Q: The target is a winged helix DNA-binding domain protein from Pseudomonadota.

Target sequence: MLQLRDLPTSDVLRKFAARYPEADVSAVASFLTLLRVATELSQALDGFLARHGLLQGRWWVLILLMREDALESSPSALAQKAGVTRATMTGLLDGLEREGLVQRVFDTADRRRLTVRLLPAGQAVLDAVMPDYYRRVRTLMAGLDEDQRAALQAMLGVVRSGTDAFS

Starting minibinder: SKKTNKEIFDELHKQIIELHKEVAEELEKSGGKDPELFEAEKRLRELKDQAEEVDIEGFEEEDALWLFDFLEDALDYYRDLLIEKIAAQ

Modelled complex:
């Protein structure tokens, strides 16, 4: 996906607003900044996980399984929570199973569905990565105190609830 | 004509049974020592045995699609493994 690396200055945004009076300069600046930061953070996370031999999508699947008390979930629930298609989640599960990190099994209590189980090797991968991941997130967020972090989460929640603006 | 979920599942189950038999024979030829054939035999045996207990007519349509994708990919993977092991003979 192509996204702007060079965020427009206030002067550039004001120039566009003169031609397109619908443009709210601070709204546009905030939106583009958010998109750029999210892209940069995701790329940094990819690089970190790659040094641990992990693809980001596979790492999220392992986390989603670890969230469950029984360390099990359905493929459809995993796809829904990850926000990916059936084809994409099937490919993630195939790769994880080939590496011995998860296993797809028939549900022993309900013989009418397929279950995905986190295996001990998959737990070991998370145990090797998660402490360093949490330390790096701590460093990343160290410039914001607890009140600022809470305010950031609240403001991002407002933006998230407004995504229908593009529908 | 469109196959029912039961027809699709029964065909996949039959293929798992046959592939398991072939992998087990190849494992025996290796003296039981090939770790990839050993793991393949074990997994196919589990799938074969578990499939006997499945109530496929009770699956929601979407859940059946997830199961078929899984079984087809497993069959493709283990067939490729078997072909490689036979060629290495």
């Amino acid at each position: 996906m192509l996204q702007l690396r060079d965020l427009p200055t206030s002067d550039v945004l004001r120039k566009f607003a003169a031609r397109y009076p619908e443009a709210d300069v601070s709204a546009v600046a905030s939106f583009l900044t958010l998109l750029r930061v999210a892209t940069e953070l995701s790329q940094a996370l990819d690089g970190f996980l790659a040094r641990h031999g992990l693809l980001q999508g596979r790492w999220w699947v392992l986390i989603l399984l670890m969230r469950e008390d029984a360390l099990e979930s359905s493929p459809s629930a995993l796809a829904q929570k990850a926000g990916v298609t059936r084809a994409t989640m099937t490919g993630l599960l195939d790769g994880l199973e080939r590496e011995g990190l998860v296993q797809r099994v028939f549900d022993t209590a309900d013989r009418r569905r397929l279950t995905v189980r986190l295996l001990p090797a998959g737990q070991a991968v998370l145990d090797a990565v998660m402490p360093d991941y949490y330390r790096r997130v701590r460093t990343l967020m160290a410039g914001l105190d607890e009140d600022q972090r809470a305010a950031l989460q609240a403001m991002l929640g407002v933006v998230r609830s407004g995504t229908d603006a593009f529908s | 004509s469109k196959k029912t979920n039961k027809e699709i599942f029964d065909e996949l189950h039959k293929q798992i049974i046959e592939l398991h038999k072939e992998v087990a024979e190849e494992l025996e030829k290796s003296g039981g020592k090939d770790p990839e054939l050993f793991e393949a035999e074990k997994r196919l045996r589990e799938l074969k045995d578990q499939a006997e207990e499945v109530d496929i007519e009770g699956f929601e349509e979407e859940d059946a699609l997830w199961l078929f994708d899984f079984l087809e990919d497993a069959l493709d993977y283990y067939r490729d493994l078997l072909i490689e092991k036979i060629a290495a003979q």

A: All structures here are computed rather than measured, as is every verdict on whether a mutation strengthens, weakens or maintains binding.

Q: The first step is W66->F, in the binder's third helix. What happens?

A: The modelled interface improves, making this the current lead. Phenylalanine keeps tryptophan's contacts with target P75, S76, A79, R86 and M89, giving up only T90, which now hydrogen-bonds to binder D69. Binder D63 also gains a hydrogen bond to target S76, and binder L67 meets target L114. The smaller ring may let its neighbours settle closer.

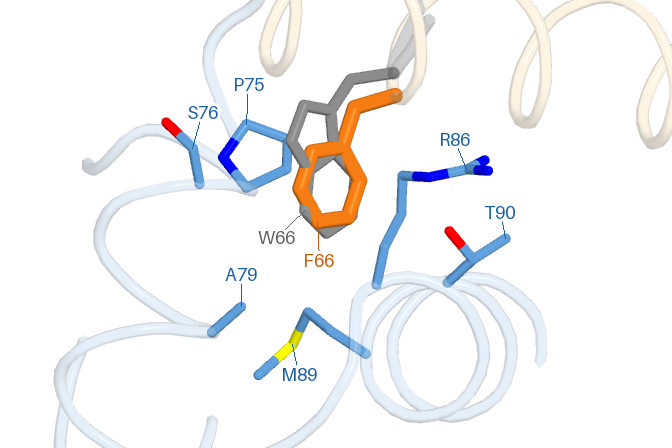
W66->F beside target P75, S76, A79, R86, M89 and T90, with the old side chain gray, the new one orange and target residues blue. Each close-up shows one of several predicted models, with close polar atoms joined by dashes; only those that persist from model to model count as bonds in the text.

Q: What about D69->K with F70->V, in the same helix?

A: The modelled interface deteriorates sharply. In the current lead, D69 forms a salt bridge with target R86, and F70 lies against target R104 and L114. The variant cannot be placed reliably, so its contacts are unknown. Charge repulsion and lost ring packing are both plausible causes.

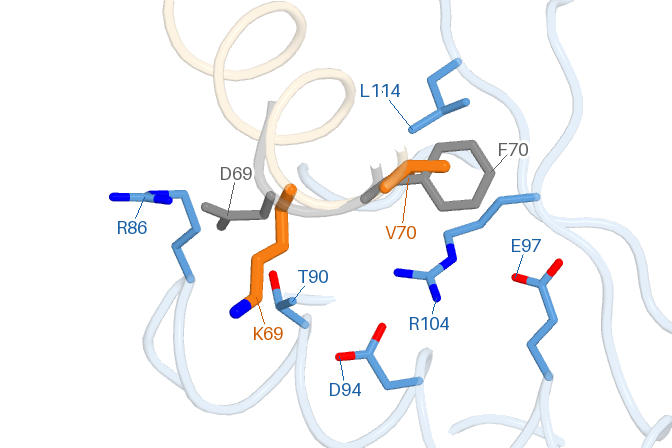
D69->K and F70->V, overlaid on the earlier design's pose, near target R86, T90, R104 and L114.

Q: How does F66->E fare?

A: It causes a large deterioration, with no dependable bound arrangement predicted. Glutamate probably cannot replace the ring's nonpolar packing against target P75, A79 and M89, even with the positive R86 nearby. The binder keeps F66.

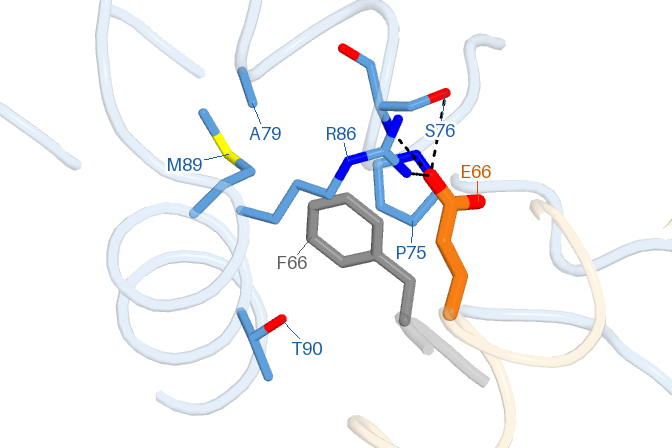
F66->E among target P75, S76, A79, R86, M89 and T90.

Q: And F59->Y, in the loop before the binder's third helix?

A: The modelled interface holds about level, so the current lead stays. Phenylalanine rests against target R112 and R113; tyrosine keeps the R113 contact and hydrogen-bonds to the R112 backbone. Losses elsewhere may offset that bond, including the salt bridge from binder R43 to target E97 and the backbone hydrogen bond from binder D55 to target R111.

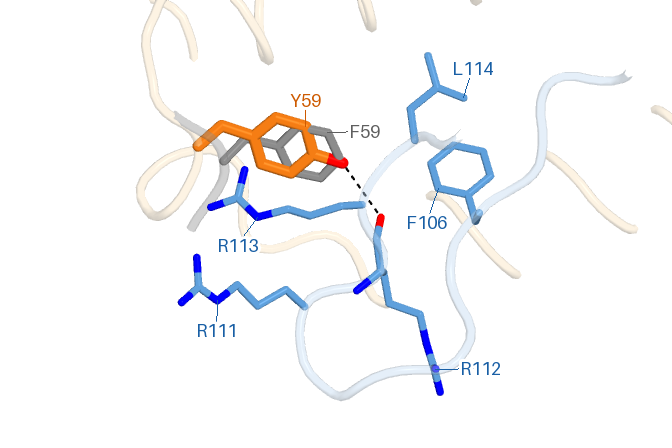
F59->Y with target F106 and R111 through L114.

Q: What comes of pairing G58->D in that loop with L65->V in the third helix?

A: There is little net change, and neither is kept. Binder position 58 only grazes target R112 either way, and valine meets target R86 as leucine does. Elsewhere, binder Q50 and A51 gain contacts with target F106, while binder D55 loses its hold on target R111 and R112.

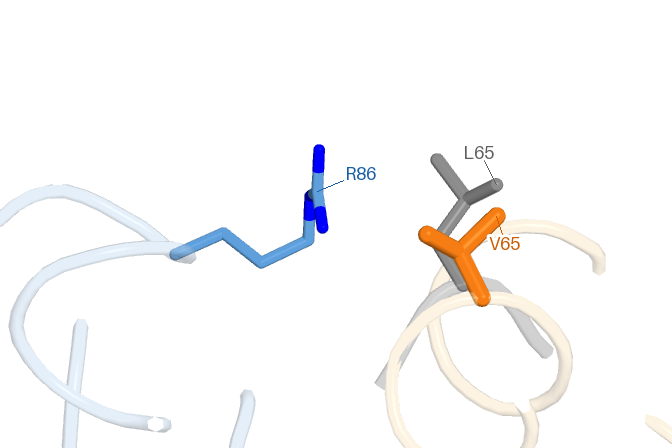
L65->V beside target R86.

Q: Suppose the step is F66->H with F70->T?

A: The modelled interface deteriorates. Histidine keeps most of the ring's contacts but loses target A79, while threonine hydrogen-bonds to target R104 but no longer reaches L114. Polar side chains seem a poor exchange for nonpolar packing here, though neither mutation can be blamed alone.

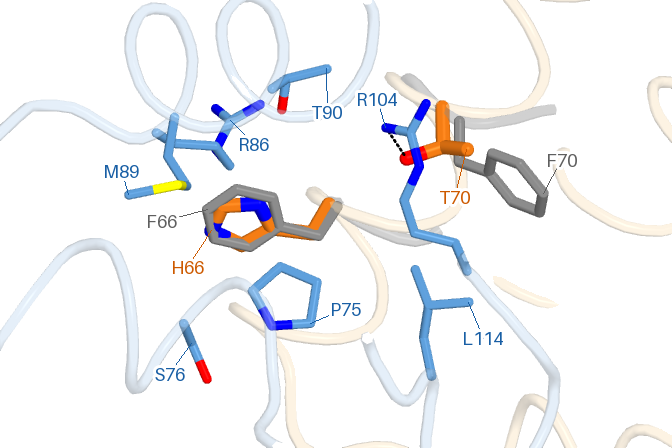
F66->H and F70->T with target P75, S76, R86, M89, R104 and L114.

Q: What if L65->V comes with L71->F, also in the third helix?

A: This pair makes the modelled interface deteriorate. Valine still meets target R86, but where binder L71 brushes target F106, phenylalanine finds no stable contact. Binder R43 also loses its hydrogen bond to the target R104 backbone. Since V65 is tolerated in the earlier pairing, suspicion falls on the bulkier F71, without proof.

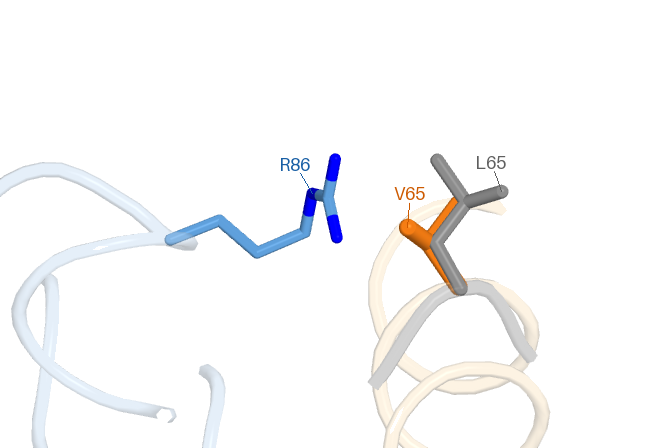
L65->V next to target R86.

Q: Back in the binder's loop, what is the effect of F59->E?

A: The modelled interface deteriorates severely, and the current lead keeps F59. Where phenylalanine lies against target R112 and R113, glutamate hardly reaches either. Binder R43 also loses its salt bridge with target E97 and its hydrogen bond to the target R104 backbone, and the backbone bond from binder D55 to target R111 disappears. This position seems to need a side chain that can pack along the arginines, and an opposite charge appears to be no substitute.

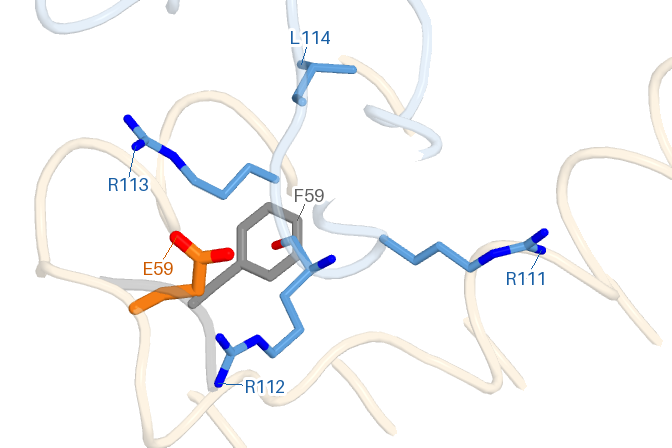
F59->E near target R111, R112, R113 and L114.

Q: What does L47->I do in the binder's second helix?

A: It improves the modelled interface and joins F66 in the current lead. Both side chains only skim target F106, so direct contact does not explain the gain. The branched shape may adjust how the helices sit: binder Q50 gains a hydrogen bond to the target F106 backbone, binder F70 reaches that same residue, and binder D73 forms a salt bridge with target R104.

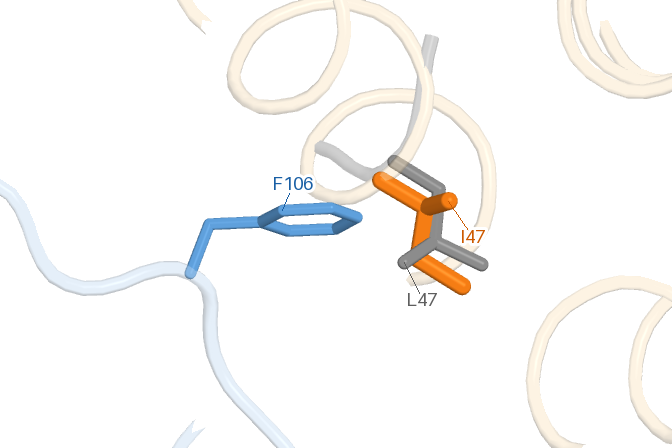
L47->I near target F106.

Q: How about F70->Y?

A: The modelled interface deteriorates, so F70 stays. Both rings lie against target R104, F106 and L114. The added hydroxyl may be awkward to accommodate in this design, but the contacts show no cause.

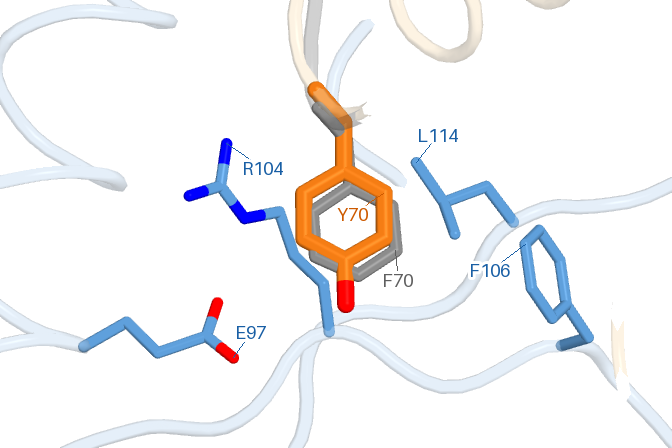
F70->Y with target E97, R104, F106 and L114.

Q: And D63->T, early in the third helix?

A: The result is a deterioration. Aspartate hydrogen-bonds to target S76, whereas threonine makes only glancing contact with S76 and R112. Losing that bond is the likely cost.

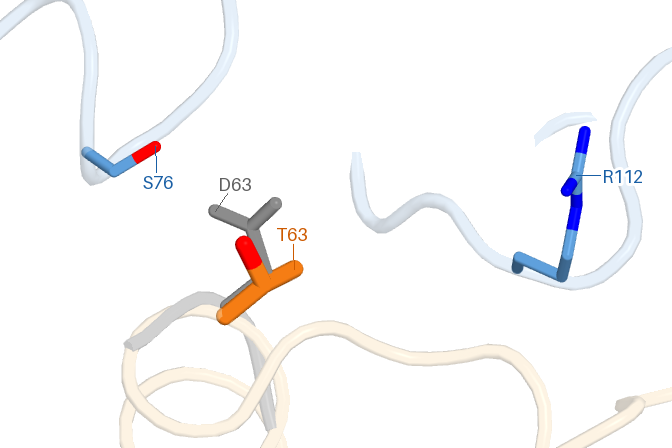
D63->T near target S76 and R112.

Q: What follows from R43->Y, in the second helix, together with D63->M?

A: The modelled interface deteriorates badly. Arginine forms a salt bridge with target E97, touches Q103 and hydrogen-bonds to the R104 backbone; tyrosine offers only a hydrogen bond to E97. Methionine trades the bond to target S76 for packing against S74 and L114. Polar links are lost at both sites, and their effects cannot be separated.

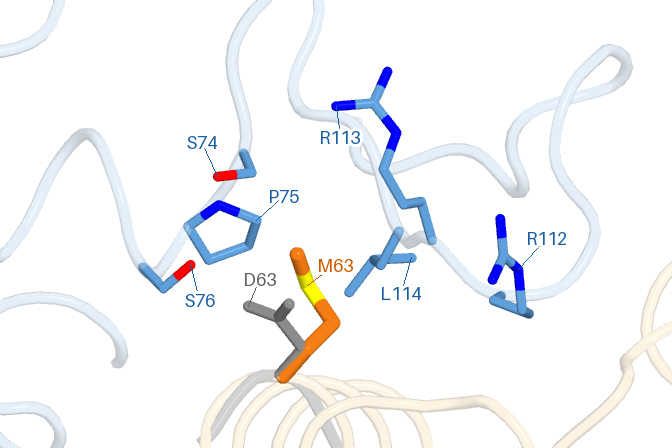
D63->M with target S74, P75, S76 and R112 through L114.

Q: What about F59->M in the loop with L67->A in the third helix?

A: The modelled interface improves, and both enter the current lead. Methionine keeps the contacts with target R112 and R113 and adds F106, while alanine retains target F106 but lets go of L114. Binder F9, A51 and L71 now also press against target F106. A flexible chain and a smaller neighbour may let the binder close around that ring, but the credit belongs to the pair.

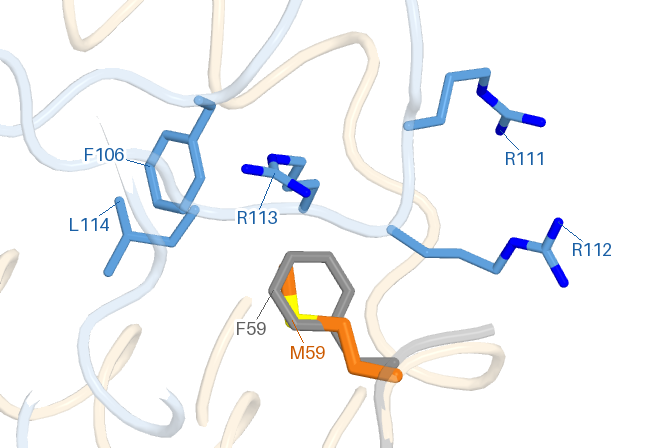
F59->M with target F106 and R111 through L114.

Q: How do R43->N and E53->D, both in the second helix, turn out?

A: The modelled interface is essentially unchanged, and neither is adopted. Binder position 53 bonds to target R111 through its backbone, which either side chain allows. Asparagine loses arginine's contacts with target E97, Q103 and R104, and the contacts do not explain why that costs so little.

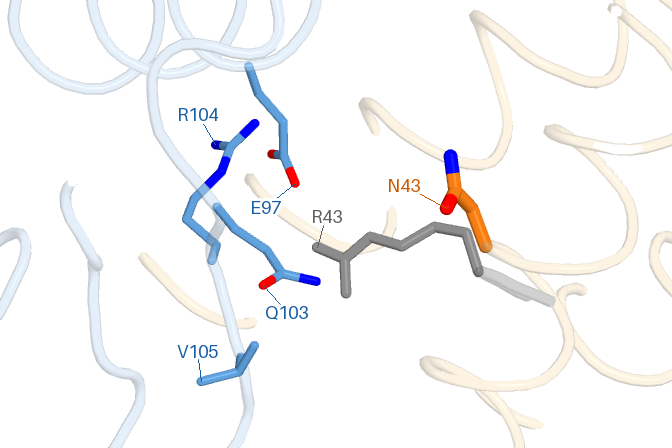
R43->N near target E97, Q103, R104 and V105.

Q: What does F70->Y do now that the binder carries M59 and A67?

A: This time the modelled interface stays about even, and the current lead stands. Tyrosine keeps the packing against target R104, F106 and L114 and adds a hydrogen bond to the R104 backbone. Finding a partner may offset the hydroxyl's cost, which would explain the difference from the earlier step.

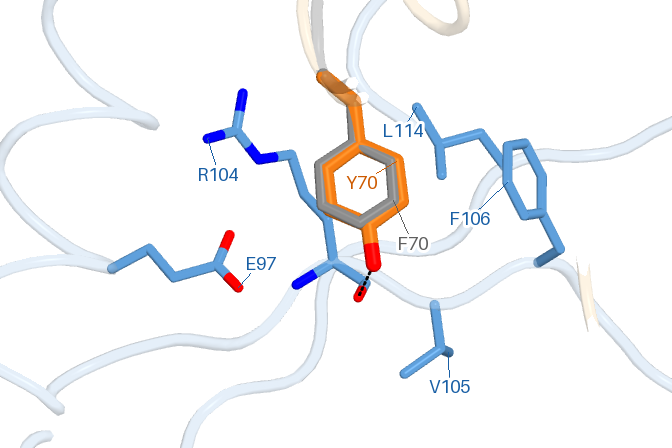
F70->Y with target E97, R104, V105, F106 and L114.

Q: Which design is best overall?

A: The one carrying L47->I, F59->M, W66->F and L67->A. Its interface is confidently predicted and greatly improved over the start.

Its sequence: SKKTNKEIFDELHKQIIELHKEVAEELEKSGGKDPELFEAEKRLREIKDQAEEVDIEGMEEEDALFAFDFLEDALDYYRDLLIEKIAAQ

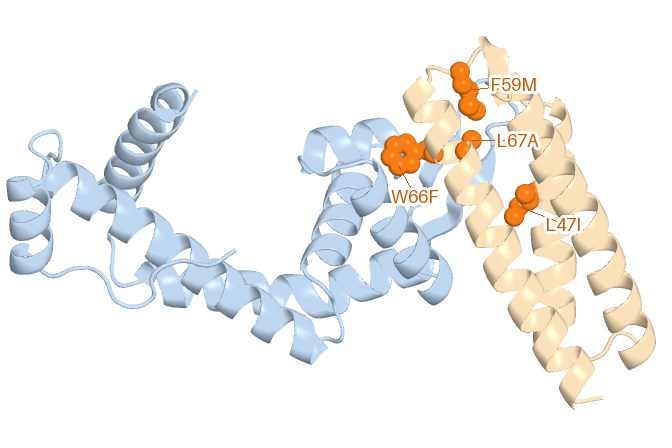
The final complex, with the target pale blue, the binder pale orange and side chains that differ from the start as orange spheres.

Q: What does this target want from a binder?

A: The predictions favor nonpolar packing at two patches. At target P75, S76, R86 and M89, binder position 66 does best with phenylalanine, ahead of tryptophan and far ahead of glutamate. Around target F106, they favor a cluster of binder F9, A51, V54, M59, A67, F70 and L71, with I47 nearby. Tyrosine at 70 at best matches phenylalanine.

They also favor keeping polar links beside those patches: binder D63 to target S76, and probably binder D69 to target R86 and T90. Binder D73 pairs with target R98 and R104, though no step varies it, while binder R43 appears replaceable in at least one setting.

They disfavor glutamate at binder position 59 or 66 despite the nearby target arginines, as well as the combinations that remove the ring at 70 or add one at 71.